The target is a bacterial antibiotic biosynthesis monooxygenase.

Target sequence: MELGTNGSYYAVIFTSQRTEGDQGYGSMADRMEQLAGEQPGFLGVESVRDASGAGITVSYWDSLEAITNWKQNQAHLAAQDKGKQVWYESYKVRICKVEREYAY

Starting nanobody, numbered sequentially along the chain: EVQLVESGGGQVETGGSLRLSCQASGSLLSFLAMAWFRQRPGKEREFVATILIGSGRETYGSSVKGRFTISRDNAKSTVYLQMNSLKPEDTAVYYCYAVRNGEKSWGQGTQVTVSS

Computed backbone of the complex, before any changes:
């Protein structure tokens, strides 16, 4: 059953607090963005991080299946494990269906 | 129904440059994202680049990063792909792709041929 695939898309909201120092984060983050872009169902990603290390990344996907497949990607899993050990003090992920949007 | 019209394809020598254009029907502001994909001979269609229309954030495939640049002109409802340092491996049909209201649309494609 393909729930939410006709005319719907999803946002994955990742909020985090970074540890101090880069420790390979910038290079790995670039690699993960490139890899995500090659995943079926990827629609885009955008991110900001302030000087305190607080960050928000939002990625957009055309289905919940695409999000699940990305979560289970072996390189992504390895990057997440290193993130827990080295790059992040904390993070939270929310998977959201986009019901409405506006533009100016 | 979204209509996408690509242009700018053609033949160019290795090391050369081309700029592809994709004009969309309606305002770009209504789109979540516009992107380029390509299909190389004997290969599956692959991601090249995307731009989120709201923030302007660009994402590139690993084989083109540093050589290709995606950009947009909201007033002309057009997205561009500037392709520099072209290689024979970049020979492909390039497709414009757009997402609006969760719906996906594809252009007809434009051929890019890079000769040695």
């Amino acid at each position: 059953m393909e729930l939410g695939t006709n005319g719907s898309y999803y946002a994955v909201i990742f909020t985090s607090q970074r540890t101090e120092g880069d420790q390979g984060y910038g290079s790995m983050a670039d690699r993960m963005e490139q890899l995500a872009g090659e995943q079926p169902g990827f629609l885009g990603v955008e991110s900001v991080r302030d000087a305190s290390g607080a960050g928000i990344t939002v990625s957009y996907w055309d289905s919940l299946e695409a999000i699940t497949n990305w979560k289970q990607n072996q390189a992504h899993l390895a990057a997440q494990d290193k993130g827990k050990q080295v790059w992040y003090e904390s993070y939270k992920v929310r998977i959201c269906k986009v019901e409405r949007e506006y533009a100016y | 129904e979204v209509q996408l019209v690509e242009s700018g394809g053609g033949q160019v020598e290795t090391g050369g440059s081309l700029r592809l254009s994709c004009q969309a029907s309606g305002s770009l502001l209504s789109f979540l994202a516009m992107a380029w994909f390509r299909q190389r001979p004997g290969k599956e269609r692959e991601f090249v680049a995307t731009i989120l229309i709201g923030s302007g954030r660009e994402t590139y495939g690993s084989s083109v990063k540093g050589r290709f640049t995606i950009s947009r002109d909201n007033a002309k409802s057009t997205v561009y792909l500037q392709m520099n340092s072209l290689k024979p491996e970049d020979t492909a049909v390039y497709y414009c792709y757009a997402v609006r209201n969760g719906e996906k649309s594809w252009g007809q494609g434009t051929q890019v041929t890079v000769s040695s």

All structures and binding effects described here come from computer prediction, not from experiments.

Is Arg57Ser predicted to hold the target more firmly than the starting design does? The binder's Arg57, in CDR2, forms a salt bridge with the target's Glu33 and rests against Glu46. The answer is yes, more firmly. Serine gives up the salt bridge but keeps the Glu46 contact and hydrogen-bonds to the backbone of the target's Val45. A short polar side chain probably suits this strand better than a long, flexible one. This variant becomes the running best.

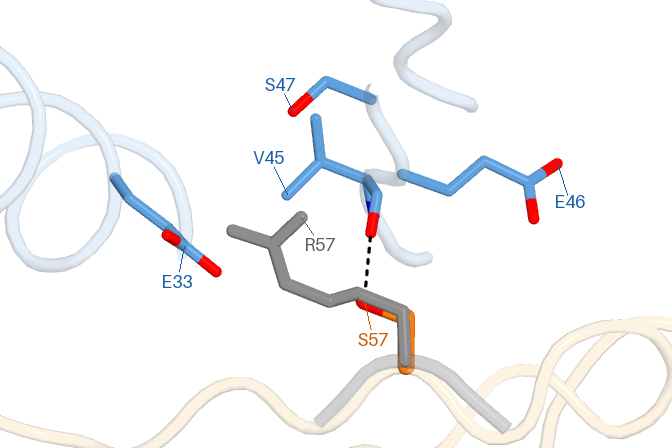
Arg57Ser near the target's Glu33, Val45 and Glu46, with the old side chain in gray, the new one in orange and target residues in blue. Here and below, any dashes link polar atoms that lie close in one sampled model; a bond that most other predictions lack is treated as absent in the text.

Next door, the binder's Glu58 only grazes the target's Glu33. What is the expected affinity change for Glu58Thr? None to speak of. Threonine grazes the same residue, so this position seems to contribute little, and Glu58 stays.

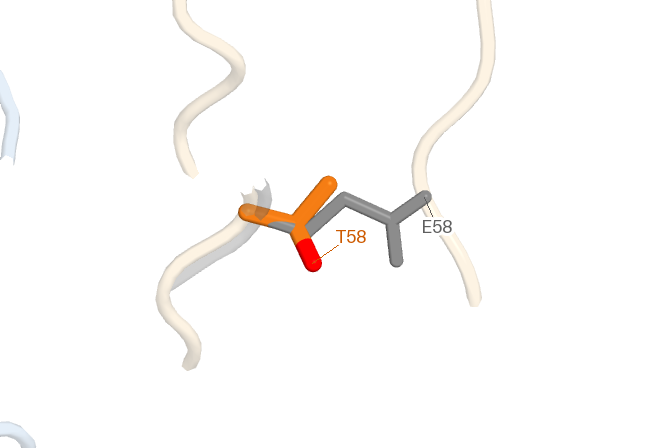
Glu58Thr, with no target residue near enough to draw.

The binder's Thr50, also in CDR2, hydrogen-bonds to the backbone of the target's Leu43. Does Thr50Tyr make the modelled binder stickier? No, far less sticky, and it no longer settles into a reliable pose. A bulky ring probably cannot fit where threonine reaches the backbone.

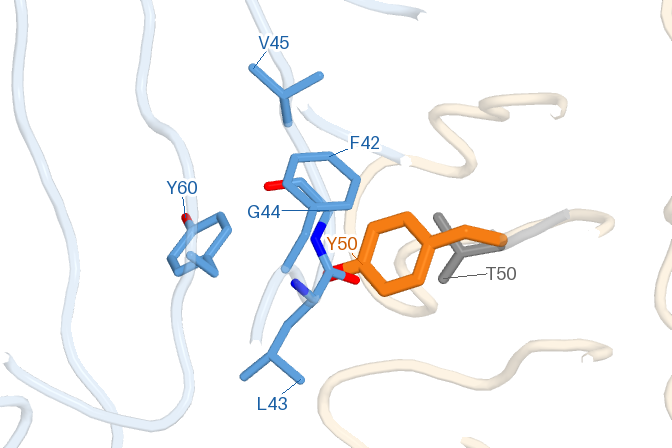
Thr50Tyr overlaid on the earlier design's pose, beside the target's Phe42, Leu43, Gly44 and Val45.

In CDR3, the binder's Tyr97 lies against the target's Leu43. Is Tyr97Phe likely to harm binding? No, it is predicted to help. The ring keeps its contact, and removing the hydroxyl plausibly makes it a better neighbor for a greasy leucine. Nearby, the binder's Asn101 gains a backbone-to-backbone hydrogen bond with the target's Gly7, and its Lys104 trades packing against the target's Asp62 for a salt bridge. The running best now carries Arg57Ser + Tyr97Phe.

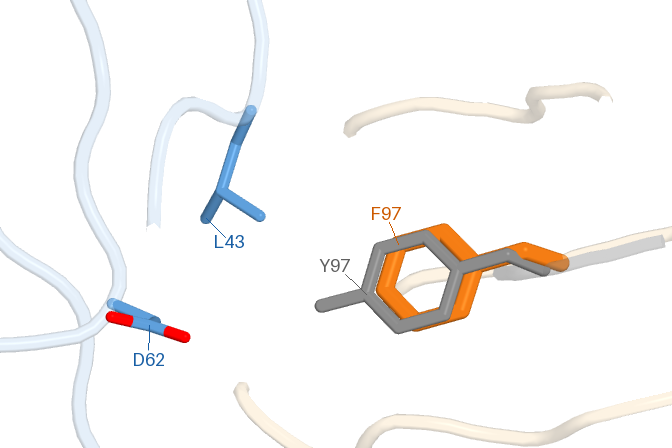
Tyr97Phe with the target's Leu43 and Asp62.

The binder's Leu32, in CDR1, nestles against the target's Tyr9, Leu43 and Tyr60. Does Leu32Phe make a better binder in the model? No, a worse one. Phenylalanine reaches the same residues, while the binder's Thr59 stops packing against the target's Glu33 and its Asn101 gains a backbone hydrogen bond to the target's Glu101. The larger, flatter side chain may nudge the binder out of its preferred fit.

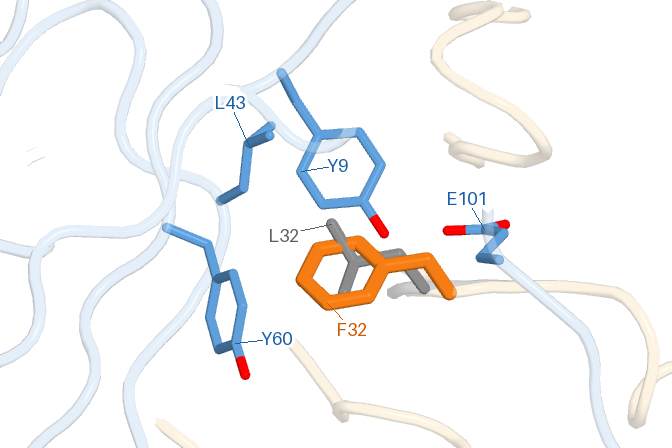
Leu32Phe among the target's Tyr9, Leu43, Tyr60 and Glu101.

At that same hydrophobic patch, would Leu32Ser be expected to grip more firmly than the running best? No, much less firmly. Serine still touches the target's Tyr9 and hydrogen-bonds to it and Glu101, but no longer reaches Leu43 or Tyr60. The binder's Ser62 also loses its backbone hydrogen bond to the target's Glu38. New polar bonds apparently cannot repay the lost hydrophobic burial.

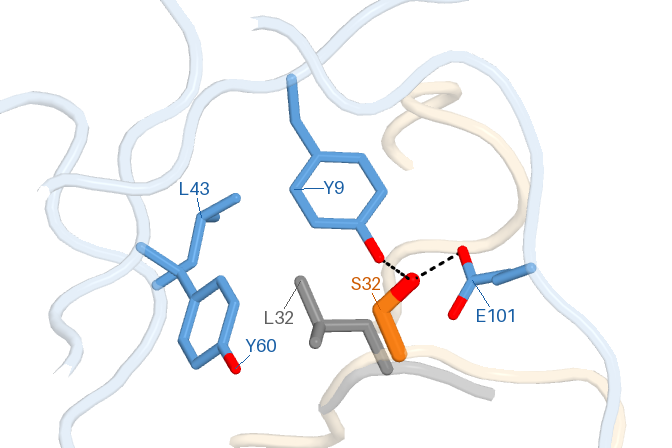
Leu32Ser with the target's Tyr9, Leu43, Tyr60 and Glu101.

How is affinity expected to change with Leu32Asn + Gly102Lys? This trial replaces the same leucine along with a CDR3 glycine that skims the target's Gly7, Ser8 and Tyr9. The prediction is a large decrease, with no dependable pose. A polar amide in the hydrophobic patch could be responsible, as could a long lysine beside the target's loop, but the trial cannot separate them.

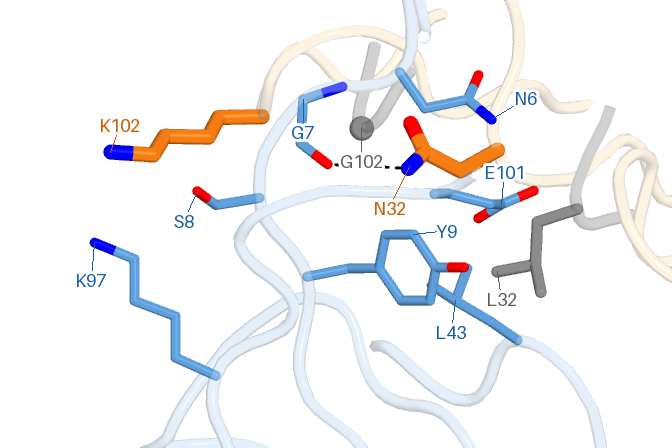
Leu32Asn + Gly102Lys, with target residues including Gly7, Ser8, Tyr9 and Leu43.

The binder's Ala33, in CDR1, lightly touches the target's Leu43, while its Ser57 bonds to the Val45 backbone and contacts Glu46. Is Ala33Leu + Ser57Val predicted to be stickier? No, far less sticky. The new leucine presses against Leu43, but valine has no hydroxyl to bond with Val45, and the pose shifts. Despite some new contacts elsewhere, the binder's Leu32 loses the target's Leu43 and its Leu52 loses Gly44. Crowding, the missing hydrogen bond or both could be to blame.

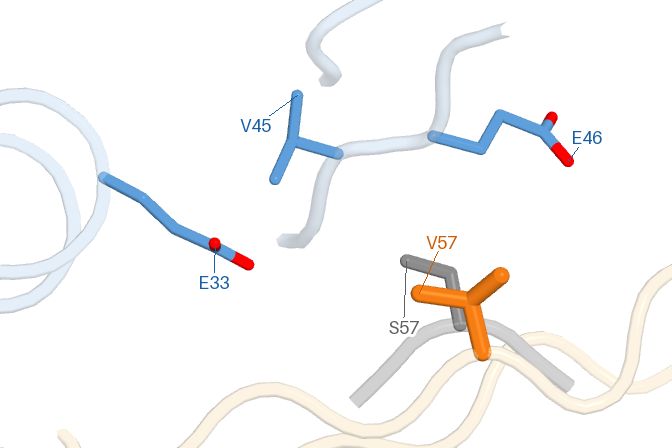
Ser57Val near the target's Glu33, Val45 and Glu46.

The binder's Val99, in CDR3, also sits against the target's Leu43. Is Val99Leu likely to be harmful? Yes, it is predicted to weaken binding severely. Leucine meets the target's Tyr9 instead, the binder's Leu32 loses Leu43 too, and its Asn101 exchanges the bond to the target's Gly7 for one to Glu101. One extra carbon seems enough to disturb this closely fitted cluster.

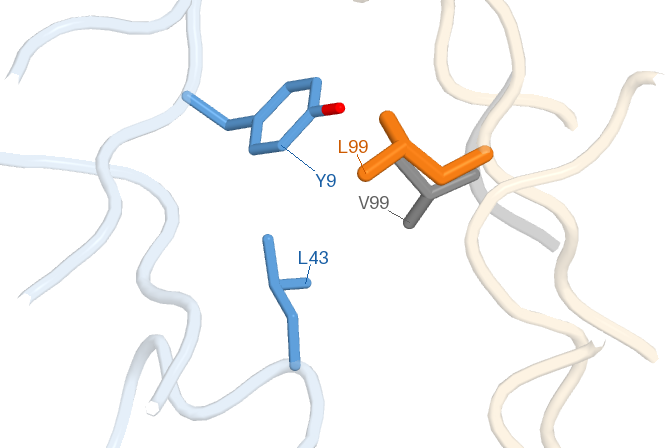
Val99Leu with the target's Tyr9 and Leu43.

Does Leu32Ile + Gly102Thr improve the modelled binder? Here Leu32 starts against the target's Tyr9, Leu43 and Tyr60, and Gly102 skims the Gly7 to Tyr9 loop. No, the pair makes it worse. Isoleucine keeps only Tyr9, threonine makes no lasting contact, and the binder's Asn101 loses its bond to Gly7. Both new side chains branch close to the backbone, which may suit neither spot, though their effects cannot be told apart.

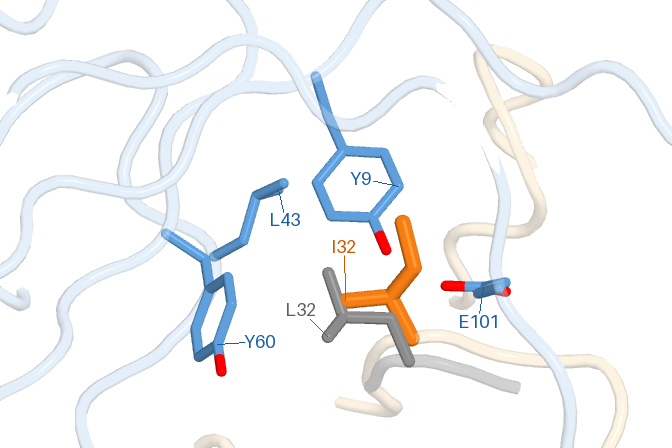
Leu32Ile among the target's Tyr9, Leu43, Tyr60 and Glu101.

In CDR2, the binder's Leu52 covers the target's Gly44, Val45, Glu46 and Tyr60, while its Glu58 brushes Glu33. Should Leu52Met + Glu58Arg bind more firmly than the running best? No, far less firmly, by prediction. Methionine keeps leucine's partners, and arginine finds no stable one. The binder's Thr50 and Ser57 both lose their hydrogen bonds to the target's backbone, and its Thr59 leaves the target's Phe42. CDR2 appears to sit less snugly along the strand, and either substitution could be the cause.

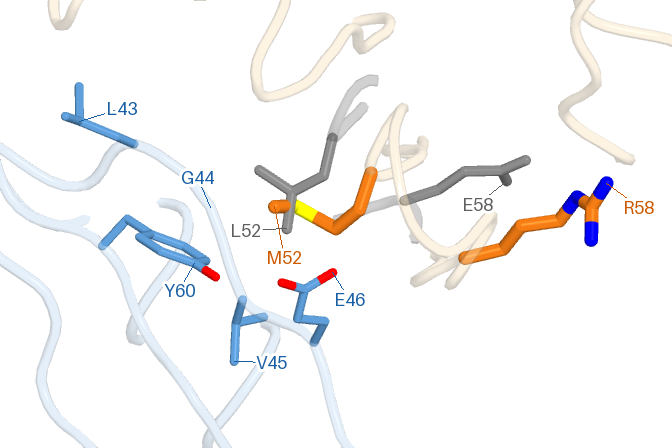
Leu52Met + Glu58Arg, with the target's Leu43, Gly44, Val45, Glu46 and Tyr60.

The binder's Ser55, in CDR2, hydrogen-bonds to the target's Glu46. What affinity change is expected for Ser55Asn? A decrease. Asparagine keeps the hydrogen bond and even adds packing against Glu46, so the contacts do not explain the loss. The compact hydroxyl may simply fit this loop better.

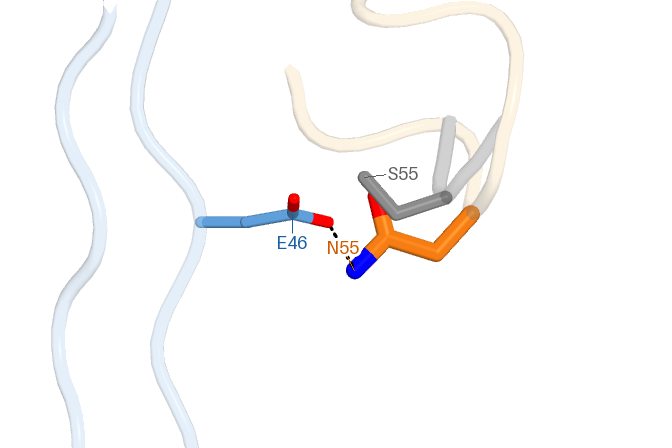
Ser55Asn beside the target's Glu46.

Does Gly102Ala, alone at the glycine that skims the target's Gly7, Ser8 and Tyr9, make the binder stickier? No, it is predicted to be less sticky. Alanine touches those residues more fully, but the binder's Asn101 loses its backbone bond to Gly7. The loop may rely on glycine's small size or backbone freedom.

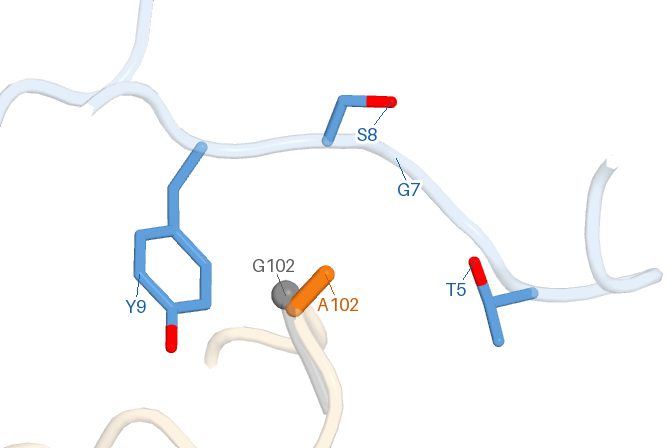
Gly102Ala by the target's Thr5, Gly7, Ser8 and Tyr9.

Neither the binder's Gly54, in CDR2, nor its Glu103, in CDR3, makes lasting contact with the target. Is Gly54Val + Glu103Val likely to hurt binding? No, the predicted effect is beneficial. Val54 still has no steady partner, Val103 just brushes the target's Gly7, and the bond from the binder's Asn101 to Gly7 disappears, so it is evidently dispensable. The contacts do not account for the gain. Altered loop shape or one less negative charge near an acidic surface might, but neither substitution can be credited alone. Both join Arg57Ser + Tyr97Phe in the running best.

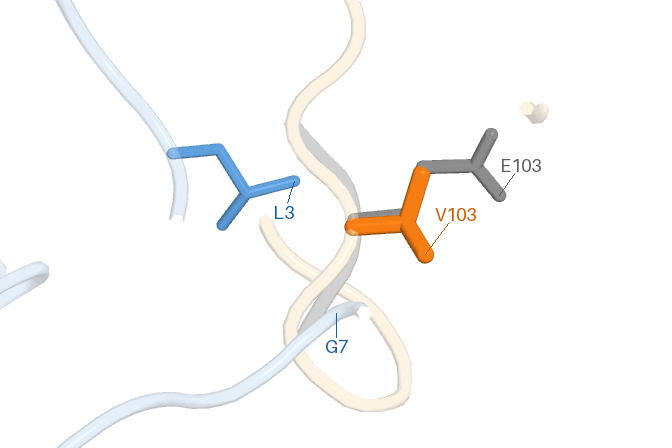
Glu103Val near the target's Leu3 and Gly7.

The binder's Gly102 now lightly touches the target's Leu3, Gly7, Ser8, Tyr9 and Glu101. Does Gly102Trp yield a better binder? No, the model gives a worse one. Tryptophan spreads over the target's Gly7 to Tyr9 loop, Val98, Arg100 and Glu101, and hydrogen-bonds to that Val98's backbone. As with alanine, more contact does not help, which again suggests that the loop prefers glycine.

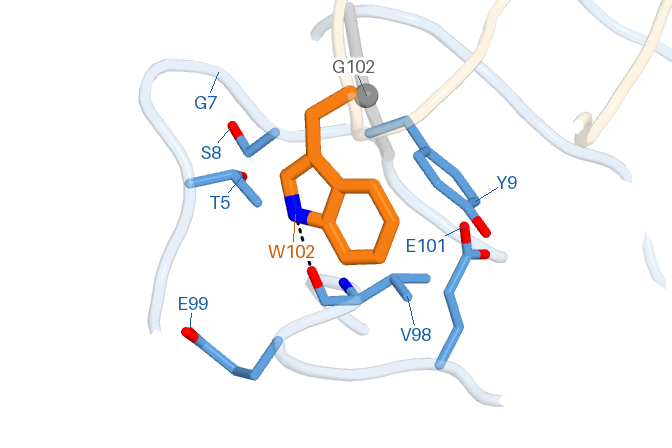
Gly102Trp with target residues including Gly7, Ser8, Tyr9, Val98 and Glu101.

Would Leu32Phe + Ser55Asp be predicted to hold on more firmly than the running best? It changes both the leucine against the target's Tyr9, Leu43 and Tyr60 and the serine bonded to Glu46. No, much less firmly, and no trustworthy pose emerges. Phenylalanine was already unfavorable on an earlier design, and aspartate probably adds to the damage by facing the target's glutamate with another negative charge.

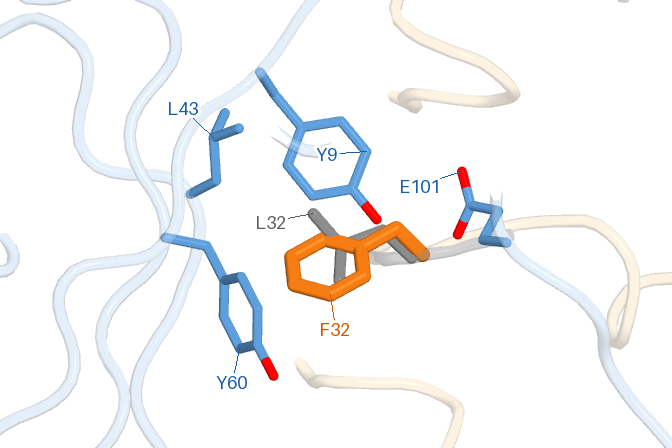
Leu32Phe overlaid on the earlier design's pose, among the target's Tyr9, Leu43, Tyr60 and Glu101.

What does the model expect for affinity when Ser55Leu replaces that hydrogen-bonding partner of the target's Glu46? A decrease. Leucine cannot make the bond and only grazes Glu46, and the binder's Ser57 loses its hold on the target's Val45 backbone. A larger, nonpolar side chain seems poorly matched to this charged spot.

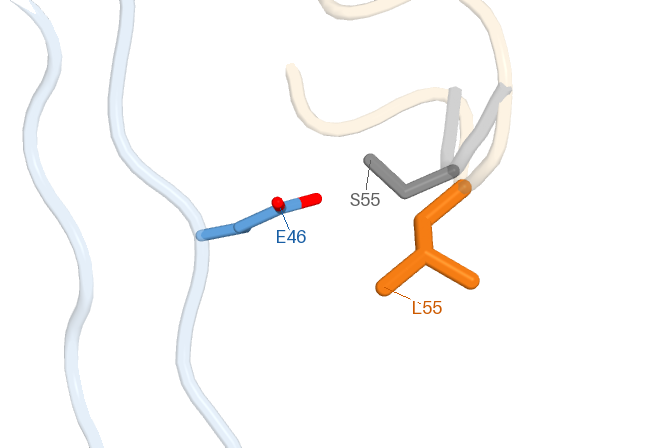
Ser55Leu beside the target's Glu46.

The binder's Leu29, in CDR1, brushes the target's Ala103 and Tyr104, while its Ser55 bonds to Glu46. Does Leu29Val + Ser55Asn make the predicted complex stickier? No, far less sticky, with no convincing pose. Ser55Asn alone cost less on an earlier design, so shortening Leu29 may contribute, perhaps by changing how CDR1 is supported. That substitution is not tested alone, however.

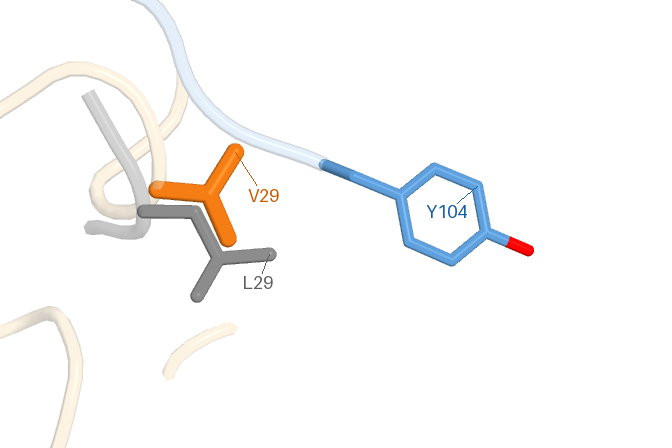
Leu29Val near the target's Tyr104.

The best design overall carries Gly54Val + Arg57Ser + Tyr97Phe + Glu103Val. It is predicted to bind far better than the starting nanobody, with a confidently modelled interface.

Final sequence: EVQLVESGGGQVETGGSLRLSCQASGSLLSFLAMAWFRQRPGKEREFVATILIVSGSETYGSSVKGRFTISRDNAKSTVYLQMNSLKPEDTAVYYCFAVRNGVKSWGQGTQVTVSS

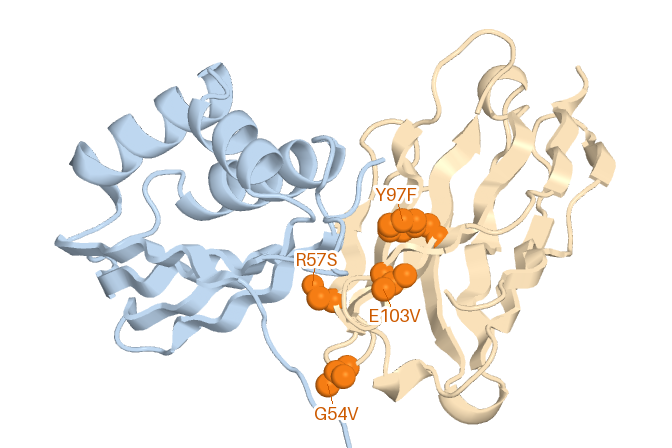
The final complex, with the target in pale blue, the binder in pale orange and the side chains that differ from the start as orange spheres.

For this target, the predictions favor a closely fitted hydrophobic cluster around its Leu43, Tyr9 and Tyr60. On the binder, that means leucine at 32, phenylalanine at 97 and valine at 99, with Leu52 covering the adjoining strand. Along that strand they favor small hydroxyl side chains: Thr50 and Ser57 bond to the backbone of the target's Leu43 and Val45, and Ser55 bonds to its Glu46.

Around this core, the binder's Phe47 and Ser62 meet the target's helix at Gly37 and Glu38, Thr59 rests on Phe42, Lys104 pairs with Asp62, and Trp106 touches Met1. Glycine is preferred at binder position 102, and the valines at 54 and 103 are favored as a pair, for reasons the contacts leave open.

The predictions argue against extra bulk at binder positions 50, 99 and 102, a polar or aromatic residue at 32, and larger or acidic side chains at 55. A substitution that adds contacts often fares worse here, so preserving the fit appears to matter more than touching more of the target.